Nanobody design against KorA

The target is the KorA protein from Burkholderiaceae.

Target sequence: MQNRTVPMGIALSDVDDAFATGKASNVTIEGHGPKSWRVTFTVPDPRTGEPQLFTVLTQRGKIREWADPRNLLEWLADRYAVSEGSFVMLKEGDNRESEEGEP

Starting nanobody: QVQLVESGGGLVQAGGSLRLSCAASGISISFVTLAWYRQDPGKQRALVARIASNGNTYYDDSVKGRFTISRDNAKNTVHLQMNSLKPEDTAVYYCNARDYEVEKEYWGQGTQVTVSS

Computed backbone of the complex, before any changes:
């Protein structure tokens, strides 16, 4: 994961829309440390069809993180009925330039 | 402190209906997923129905078409309308709230539902 694409942060309402319309896919839970987990997913660009990578923001505009990945998985299942996805654990420093918010 | 208080349980004949209510206090339900679970003696609690804060719902297959979960944000309550009740619906029903923002889960004390044949 040395050269990963930086996700764009979007508001929860936009995440809800992406899942409600069936456009969200490639759900990944992304570890930034053992107690720092995020979710990413893709939505096709409406003009090109190319997957665009997103993550969810808090109401204060920071990247939403979970300390316990069990809670993140349960949230995805409860809110969006997500039944499959991937995980990655990023190495120290891999994602520092790509973060839009603070933990 | 956060409290969940169930009501509406009781004894009902097969084919009848009950409406369970759960009043939440000490918490805003803005980011809360609300659910009803049941517990049979000697078994783990099992999910019956769930409603996320965005309105998305889930039902166990055994209750689809008979039970309806709903939430009332103004009254800070969640409900389970239980129709066409069967003896196998007999259980203690628990209200559950999951706040994914602060990563906490809350449970009510439970309410007994008994369906006689």
């Amino acid at each position: 994961m040395q050269n990963r694409t930086v996700p764009m942060g979007i508001a929860l309402s936009d995440v809800d829309d992406a899942f409600a319309t069936g456009k969200a896919s490639n759900v990944t839970i992304e570890g930034h440390g053992p107690k720092s987990w995020r979710v990413t997913f893709t939505v096709p660009d409406p003009r090109t069809g190319e997957p665009q990578l997103f993550t969810v923001l808090t109401q204060r505009g920071k990247i939403r993180e979970w300390a316990d990945p069990r809670n993140l998985l349960e949230w995805l299942a409860d809110r969006y009925a997500v039944s499959e996805g991937s995980f990655v654990m990023l190495k120290e420093g891999d994602n520092r330039e790509s973060e839009e918010g603070e933990p | 402190q956060v409290q969940l208080v169930e009501s509406g349980g009781g004894l009902v004949q097969a084919g009848g209906s009950l409406r369970l209510s759960c009043a939440a206090s000490g918490i805003s339900i803005s980011f809360v997923t609300l659910a009803w679970y049941r517990q049979d003696p000697g078994k783990q609690r099992a999910l019956v129905a769930r409603i996320a804060s965005n309105g998305n719902t889930y039902y166990d297959d055994s209750v689809k078409g008979r039970f309806t979960i709903s939430r009332d944000n103004a009254k800070n309550t969640v409900h389970l309308q239980m129709n066409s009740l069967k003896p196998e619906d007999t259980a203690v029903y628990y209200c559950n709230a999951r706040d994914y923002e602060v990563e906490k889960e809350y449970w009510g004390q439970g309410t007994q539902v008994t369906v006689s044949s």

Every structure and binding change here is computed rather than measured, reflecting how a prediction rates each variant's interface.

Round 1. We begin with T33V/N56G/Y100R, one edit in each of the binder's CDR loops, and the combination is predicted to weaken binding. It removes a hydroxyl from CDR1 and an amide from CDR2, and trades a CDR3 ring for a positive charge. Neither design is placed reliably on the target, so contacts cannot explain the result. The starting nanobody remains the parent, our best design so far.

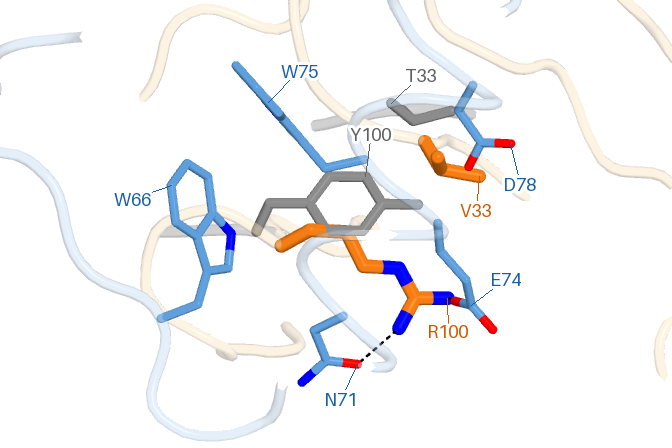
Binder edits Y100R/T33V are shown with target W66, N71, E74, W75 and D78, with old side chains gray, new ones orange and target residues blue. Here and below, any dashes link polar atoms that lie close in one sampled model; only those that persist from model to model count as bonds in the text.

Round 2. N56D/Y100G/E101M is predicted to be harmful. CDR2 gains an acid, while CDR3 loses its tyrosine ring and exchanges a glutamate for a flexible, nonpolar methionine. The binder's position stays uncertain, and we keep the parent.

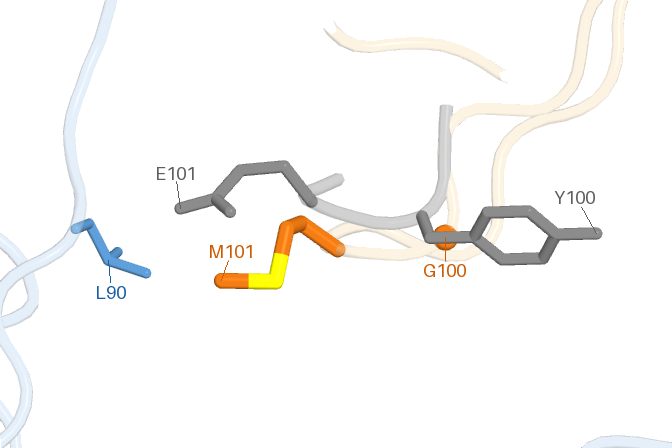
Y100G/E101M appears with target L90, the old binder overlaid on the new pose.

Round 3. Next comes R98F/E103P, also predicted to weaken binding. Both edits remove charges from CDR3, and proline restricts the backbone as well. Without a dependable picture of the complex, we cannot say which change matters. Neither is kept.

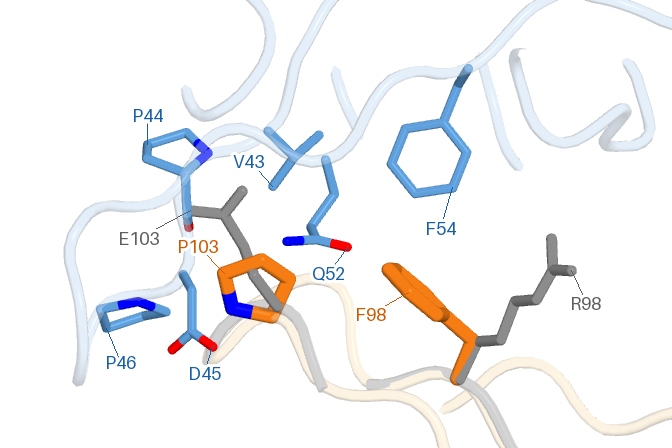
E103P/R98F is drawn with target V43 to P46, Q52 and F54, the old binder overlaid on the new pose.

Round 4. With N54E/R98H, the predicted effect is harmful. An added acid in CDR2 and the loss of arginine in CDR3 make the binder more negative, but its placement is too doubtful to tie that to any target residue. The parent stands.

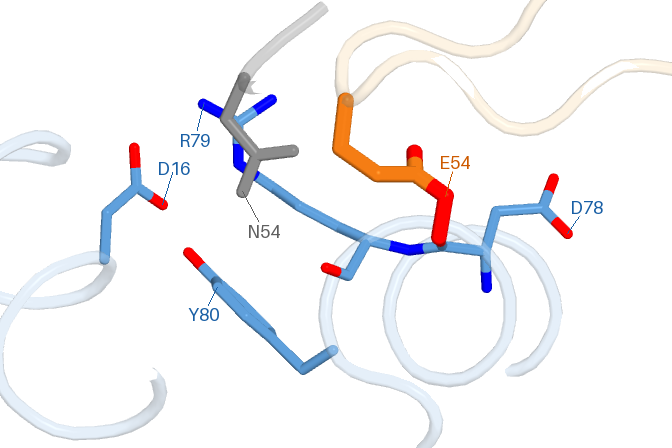
N54E is shown alongside target D16, D78, R79 and Y80.

Round 5. S53H/Y100D is predicted to weaken binding. A small CDR2 side chain becomes a ring, and the CDR3 tyrosine becomes a short acid. There are still no trustworthy contacts to interpret, and we drop the pair.

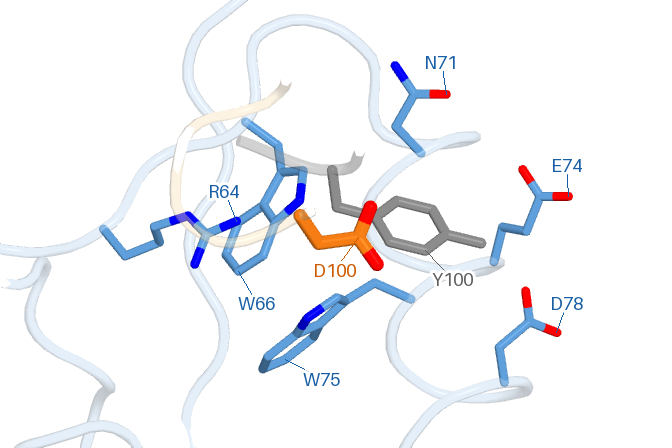
Y100D is shown with target R64, W66, N71, E74, W75 and D78.

Round 6. Y100D/E103Q, which in effect moves a negative charge along CDR3, is predicted to be harmful and is set aside. The docking remains unresolved. Every variant lacking the ring at binder position 100 has lost ground so far, though always with other edits present.

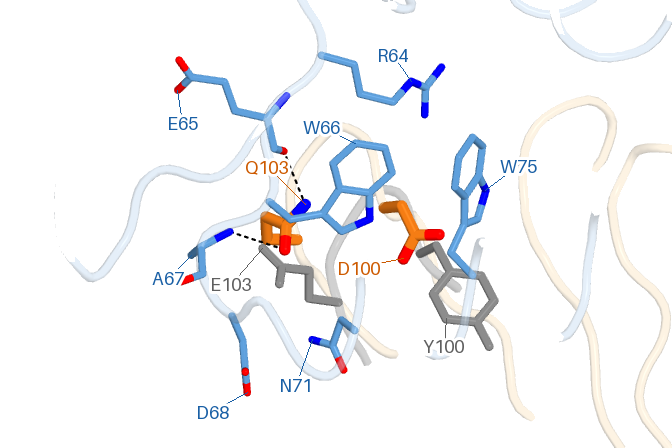
E103Q/Y100D appears with target R64 to D68, N71 and W75.

Round 7. S53A/E101F is predicted to strengthen binding, and we now have a pose clear enough to read. In CDR3, F101 rests against target L12, R64, W66 and W75. Leucine, tryptophans and the carbon stem of an arginine plausibly suit a phenyl ring better than a charged glutamate. A53 in CDR2 makes no consistent contact, although the edits are not tested separately. Both enter the new parent.

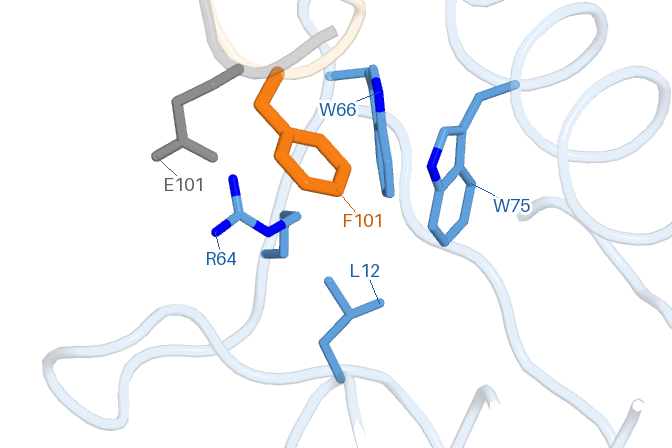
E101F is shown with target L12, R64, W66 and W75.

Round 8. T33V/R50F/F101Y is predicted to weaken binding sharply. In the parent, T33 in CDR1 and R50 in CDR2 only graze target D78, while F101 occupies the largely nonpolar patch. The variant has no reliable pose. Removing polar groups beside an aspartate could be costly, as could pushing a hydroxyl into that patch, but we cannot separate these possibilities. The parent stays.

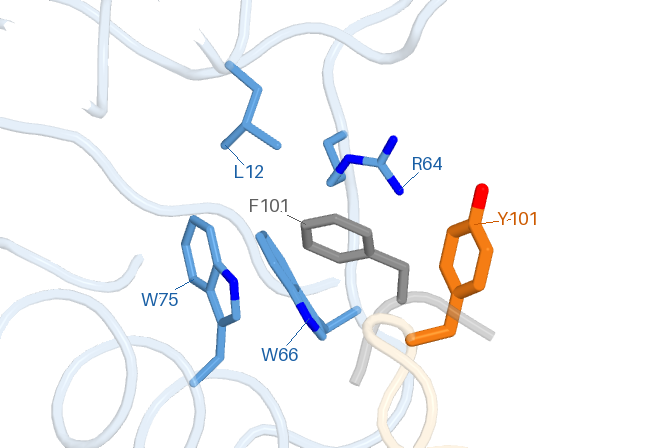
F101Y is overlaid on the parent's pose, with target L12, R64, W66 and W75.

Round 9. For R98Q/E103Y, the prediction is much weaker binding. The parent's R98 forms a salt bridge with target E74 and hydrogen-bonds to N71, despite the like charge of target R70 nearby. Binder E103 lies against target W66, A67 and N71, hydrogen-bonding to N71 and the backbone of A67 and D68. A carboxylate suits backbone NH groups, and a bulky tyrosine probably cannot copy that arrangement. The pose becomes uncertain, and we keep neither edit.

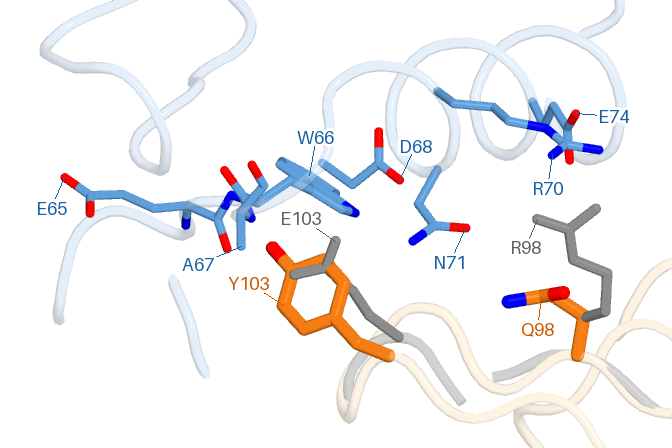
E103Y/R98Q is overlaid on the parent's pose, with target E65 to D68, R70, N71 and E74.

Round 10. F31Y/R50Q/Y100F is predicted to be harmful. In the parent, F31 in CDR1 has no regular partner and R50 is marginal. Y100, however, lies against target N71, E74, W75 and D78, with a hydrogen bond to D78 and another from its backbone to W66. The variant cannot be placed with confidence, so no single edit takes the blame, and all are dropped.

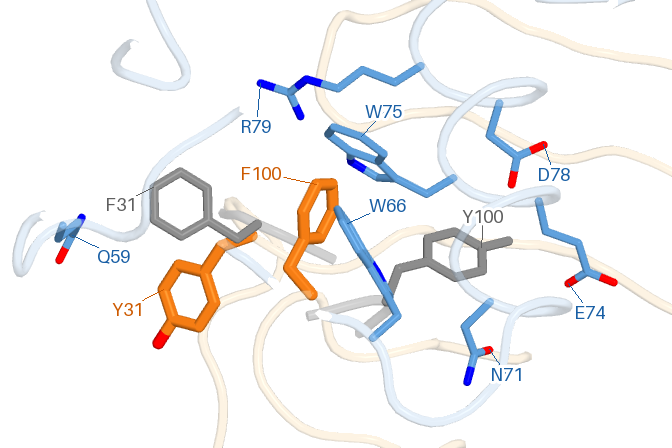
Y100F/F31Y is overlaid on the parent's pose, with target Q59, W66, N71, E74, W75, D78 and R79.

Round 11. On its own, Y100F is predicted to be very harmful. Phenylalanine keeps the ring but lacks the hydroxyl that bonds to target D78, and the complex is no longer well defined. That bond may help hold this particular parent in place, so the tyrosine stays.

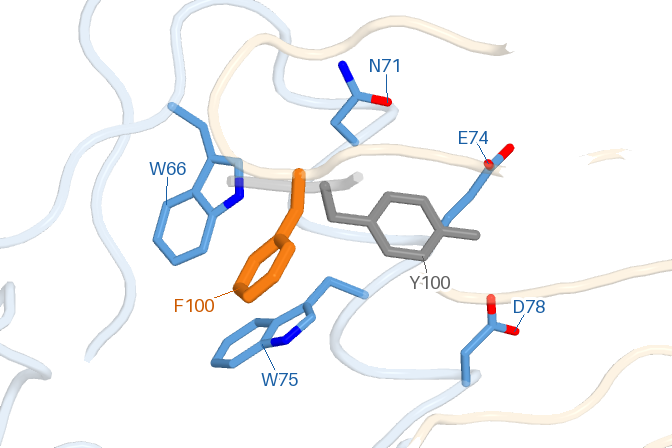
Y100F is overlaid on the parent's pose, with target W66, N71, E74, W75 and D78.

Round 12. F31G/N56R/Y100F is predicted to be helpful. Binder F100 gives up the hydrogen bond to target D78 but retains the ring's packing and the backbone bond to W66. G31 now brushes target R79, and R56 skims only A81, where N56 also lightly met A77 and D78. These faint contacts do not explain the reversal. Evidently the effect of Y100F depends on what accompanies it in CDR1 and CDR2, and all three edits go forward together.

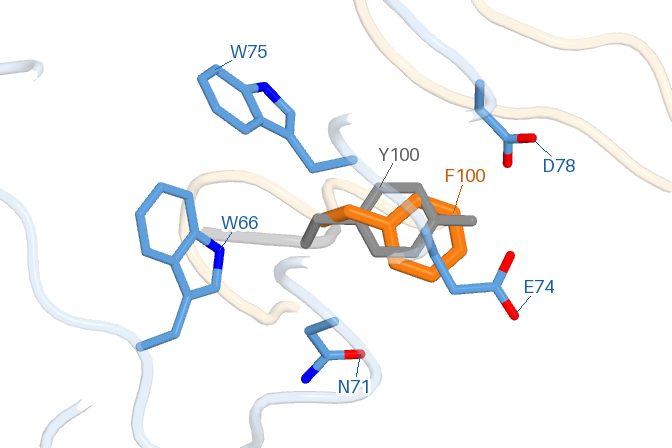
Y100F is shown with target W66, N71, E74, W75 and D78.

Round 13. G31Y/F100I/E103N is predicted to weaken binding, and the binder adopts a different pose. Y31 meets target P46 and hydrogen-bonds to R47. I100 leaves the helix for target I10, D14 and F54, while N103 merely grazes target M8. Losing both the ring and the glutamate's hydrogen bonds may release the original site, though Y31 could also contribute. We keep the parent.

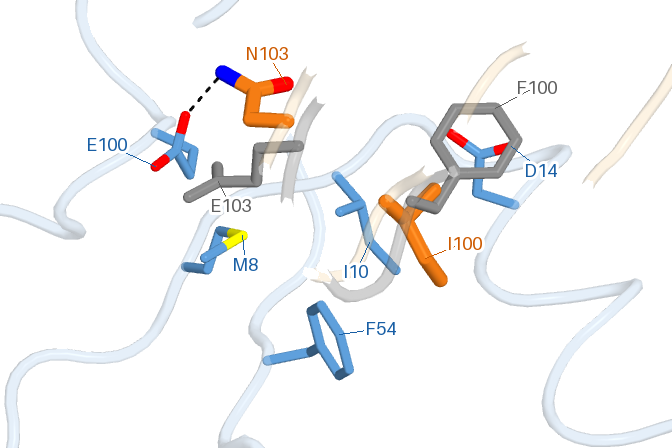
F100I/E103N appears with target M8, I10, D14, F54 and E100, the old binder overlaid on the new pose.

Round 14. T33S, which removes just a methyl group from CDR1, is predicted to strengthen binding greatly. Where threonine hardly reached target D78, serine hydrogen-bonds to it. Binder A53 also closes against D78 and bonds to it through its backbone. Meanwhile, a salt bridge from binder R50 to D78 disappears, as does the bond from binder R98 to target N71. The smaller side chain probably lets the aspartate settle more snugly between CDR1 and CDR2. This becomes the parent.

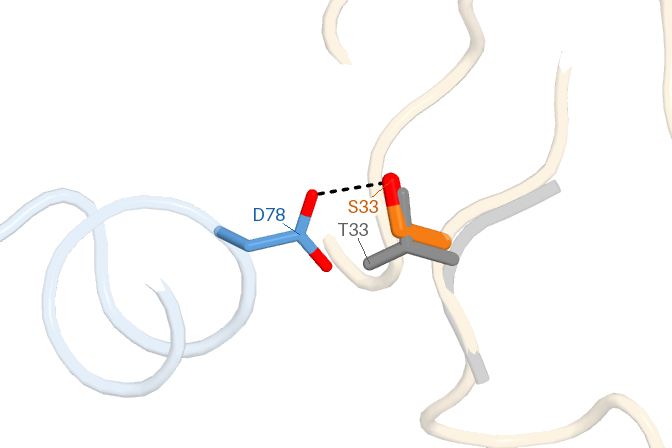
T33S is shown with target D78.

Round 15. V32M/R56K/F100V is predicted to be strongly harmful. Binder positions 32 and 56 lose their glancing contacts. V100 still meets target W66, N71, E74 and W75 but no longer reaches D78, and binder S33 and A53 let go of D78 too. S33 bonds to target E74 instead, and binder R98 engages N71 and E74, apparently without making up the loss. None of the edits is kept.

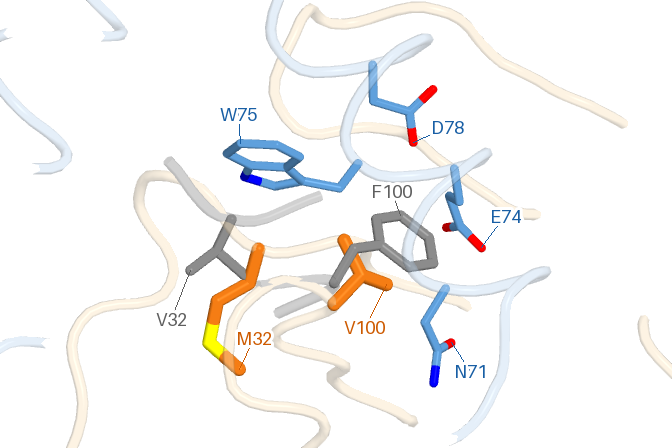
F100V/V32M is shown with target N71, E74, W75 and D78.

Round 16. N54E/E103R brings a large predicted weakening and leaves the pose in doubt. The parent's N54 hydrogen-bonds to the backbone of target D78 and leans on R79. Its E103 now has a salt bridge with target R64, besides the bonds to A67, D68 and N71. Arginine there would face a like charge and could not accept those bonds, while glutamate at 54 would bring an acid near target D78. Either could hurt, and the parent stands.

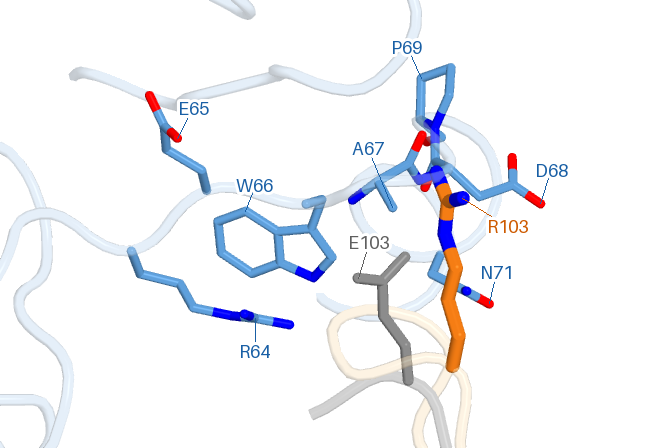
E103R is overlaid on the parent's pose, with target R64 to P69 and N71.

Round 17. T57I is predicted to be harmless, leaving binding about the same. Neither threonine nor isoleucine at this CDR2 position makes lasting contact with the target, which probably explains the tolerance. With nothing gained, we retain T57.

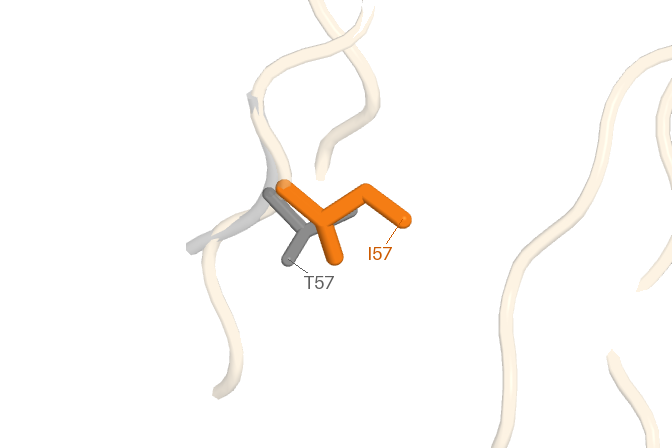
T57I is shown with no target residue near enough to draw.

Round 18. F100P is predicted to weaken binding substantially. Proline preserves the backbone bond to target W66 and the packing against N71, E74 and W75, but falls short of D78. That aspartate also loses its hydrogen bonds with binder S33 and A53 and its packing with A52. New links from binder R98 to target E74, and from the F101 backbone to target W66, do not compensate. As with valine, the missing ring seems to loosen the grip on D78, though proline's rigidity may also matter. F100 stays.

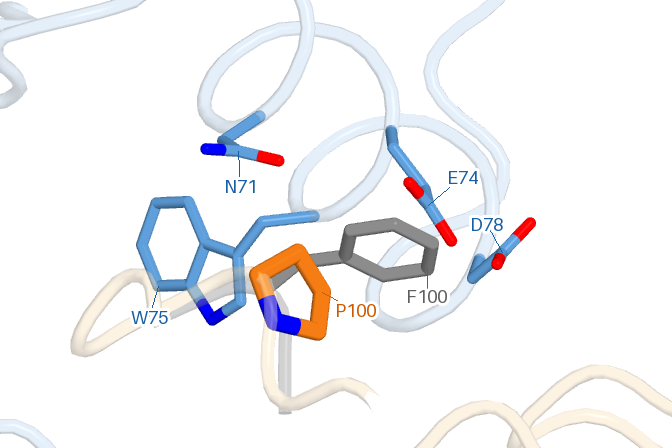
F100P is shown with target N71, E74, W75 and D78.

Round 19. The predicted effect of R98K is neutral. In this parent, R98 only skirts target N71, and lysine keeps the positive charge without a consistent contact of its own. There seems to be little to lose here, and the parent is unchanged.

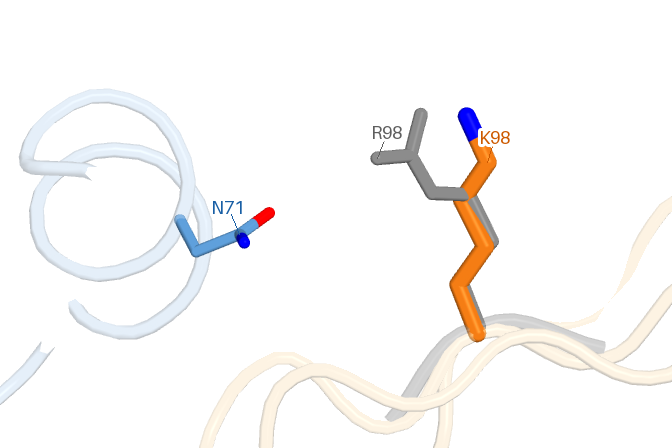
R98K is shown with target N71.

The best design overall is therefore the one from round 14, carrying F31G/T33S/S53A/N56R/Y100F/E101F. It is predicted to bind far more strongly than the starting nanobody, with a confidently modelled interface.

Final sequence: QVQLVESGGGLVQAGGSLRLSCAASGISISGVSLAWYRQDPGKQRALVARIAANGRTYYDDSVKGRFTISRDNAKNTVHLQMNSLKPEDTAVYYCNARDFFVEKEYWGQGTQVTVSS

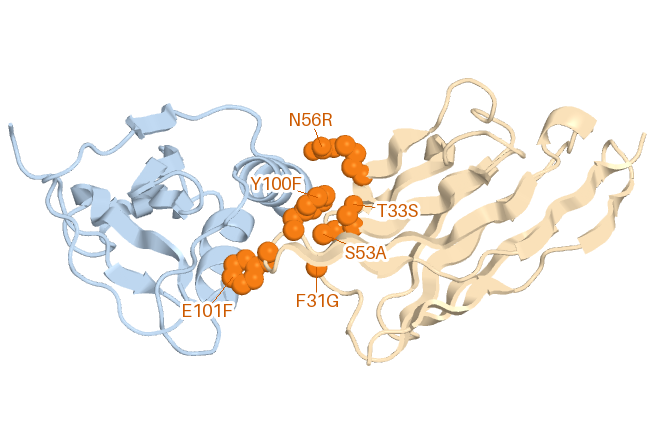
The whole final complex shows the target in pale blue and the binder in pale orange, with side chains that differ from the start as orange spheres.

So what does KorA want from a binder? In CDR3, the predictions favor neighboring aromatic rings and an acid. Phenylalanine at 101 covers target L12, V56, R64, W66 and W75. A ring at 100 spans the target helix from N71 to D78, with phenylalanine favored over tyrosine only when F31G/N56R accompanies it. Glutamate at 103 pairs with target R64 and hydrogen-bonds to N71 and the backbone of A67 and D68.

In CDR1 and CDR2, the predictions favor compact residues around target D78. Serine at 33 supplies a hydrogen bond, alanines at 52 and 53 pack closely, and asparagine at 54 holds the target backbone. Of these, only the serine's benefit is isolated by a single edit.

They argue against replacing the ring at 100 with a smaller side chain and against even an extra methyl at 33. Giving up E103 also looks unwise, although it is only ever changed alongside other edits. T57I and R98K are tolerated without benefit, and extra bonds to target E74 appear to be a poor trade for the hold on D78.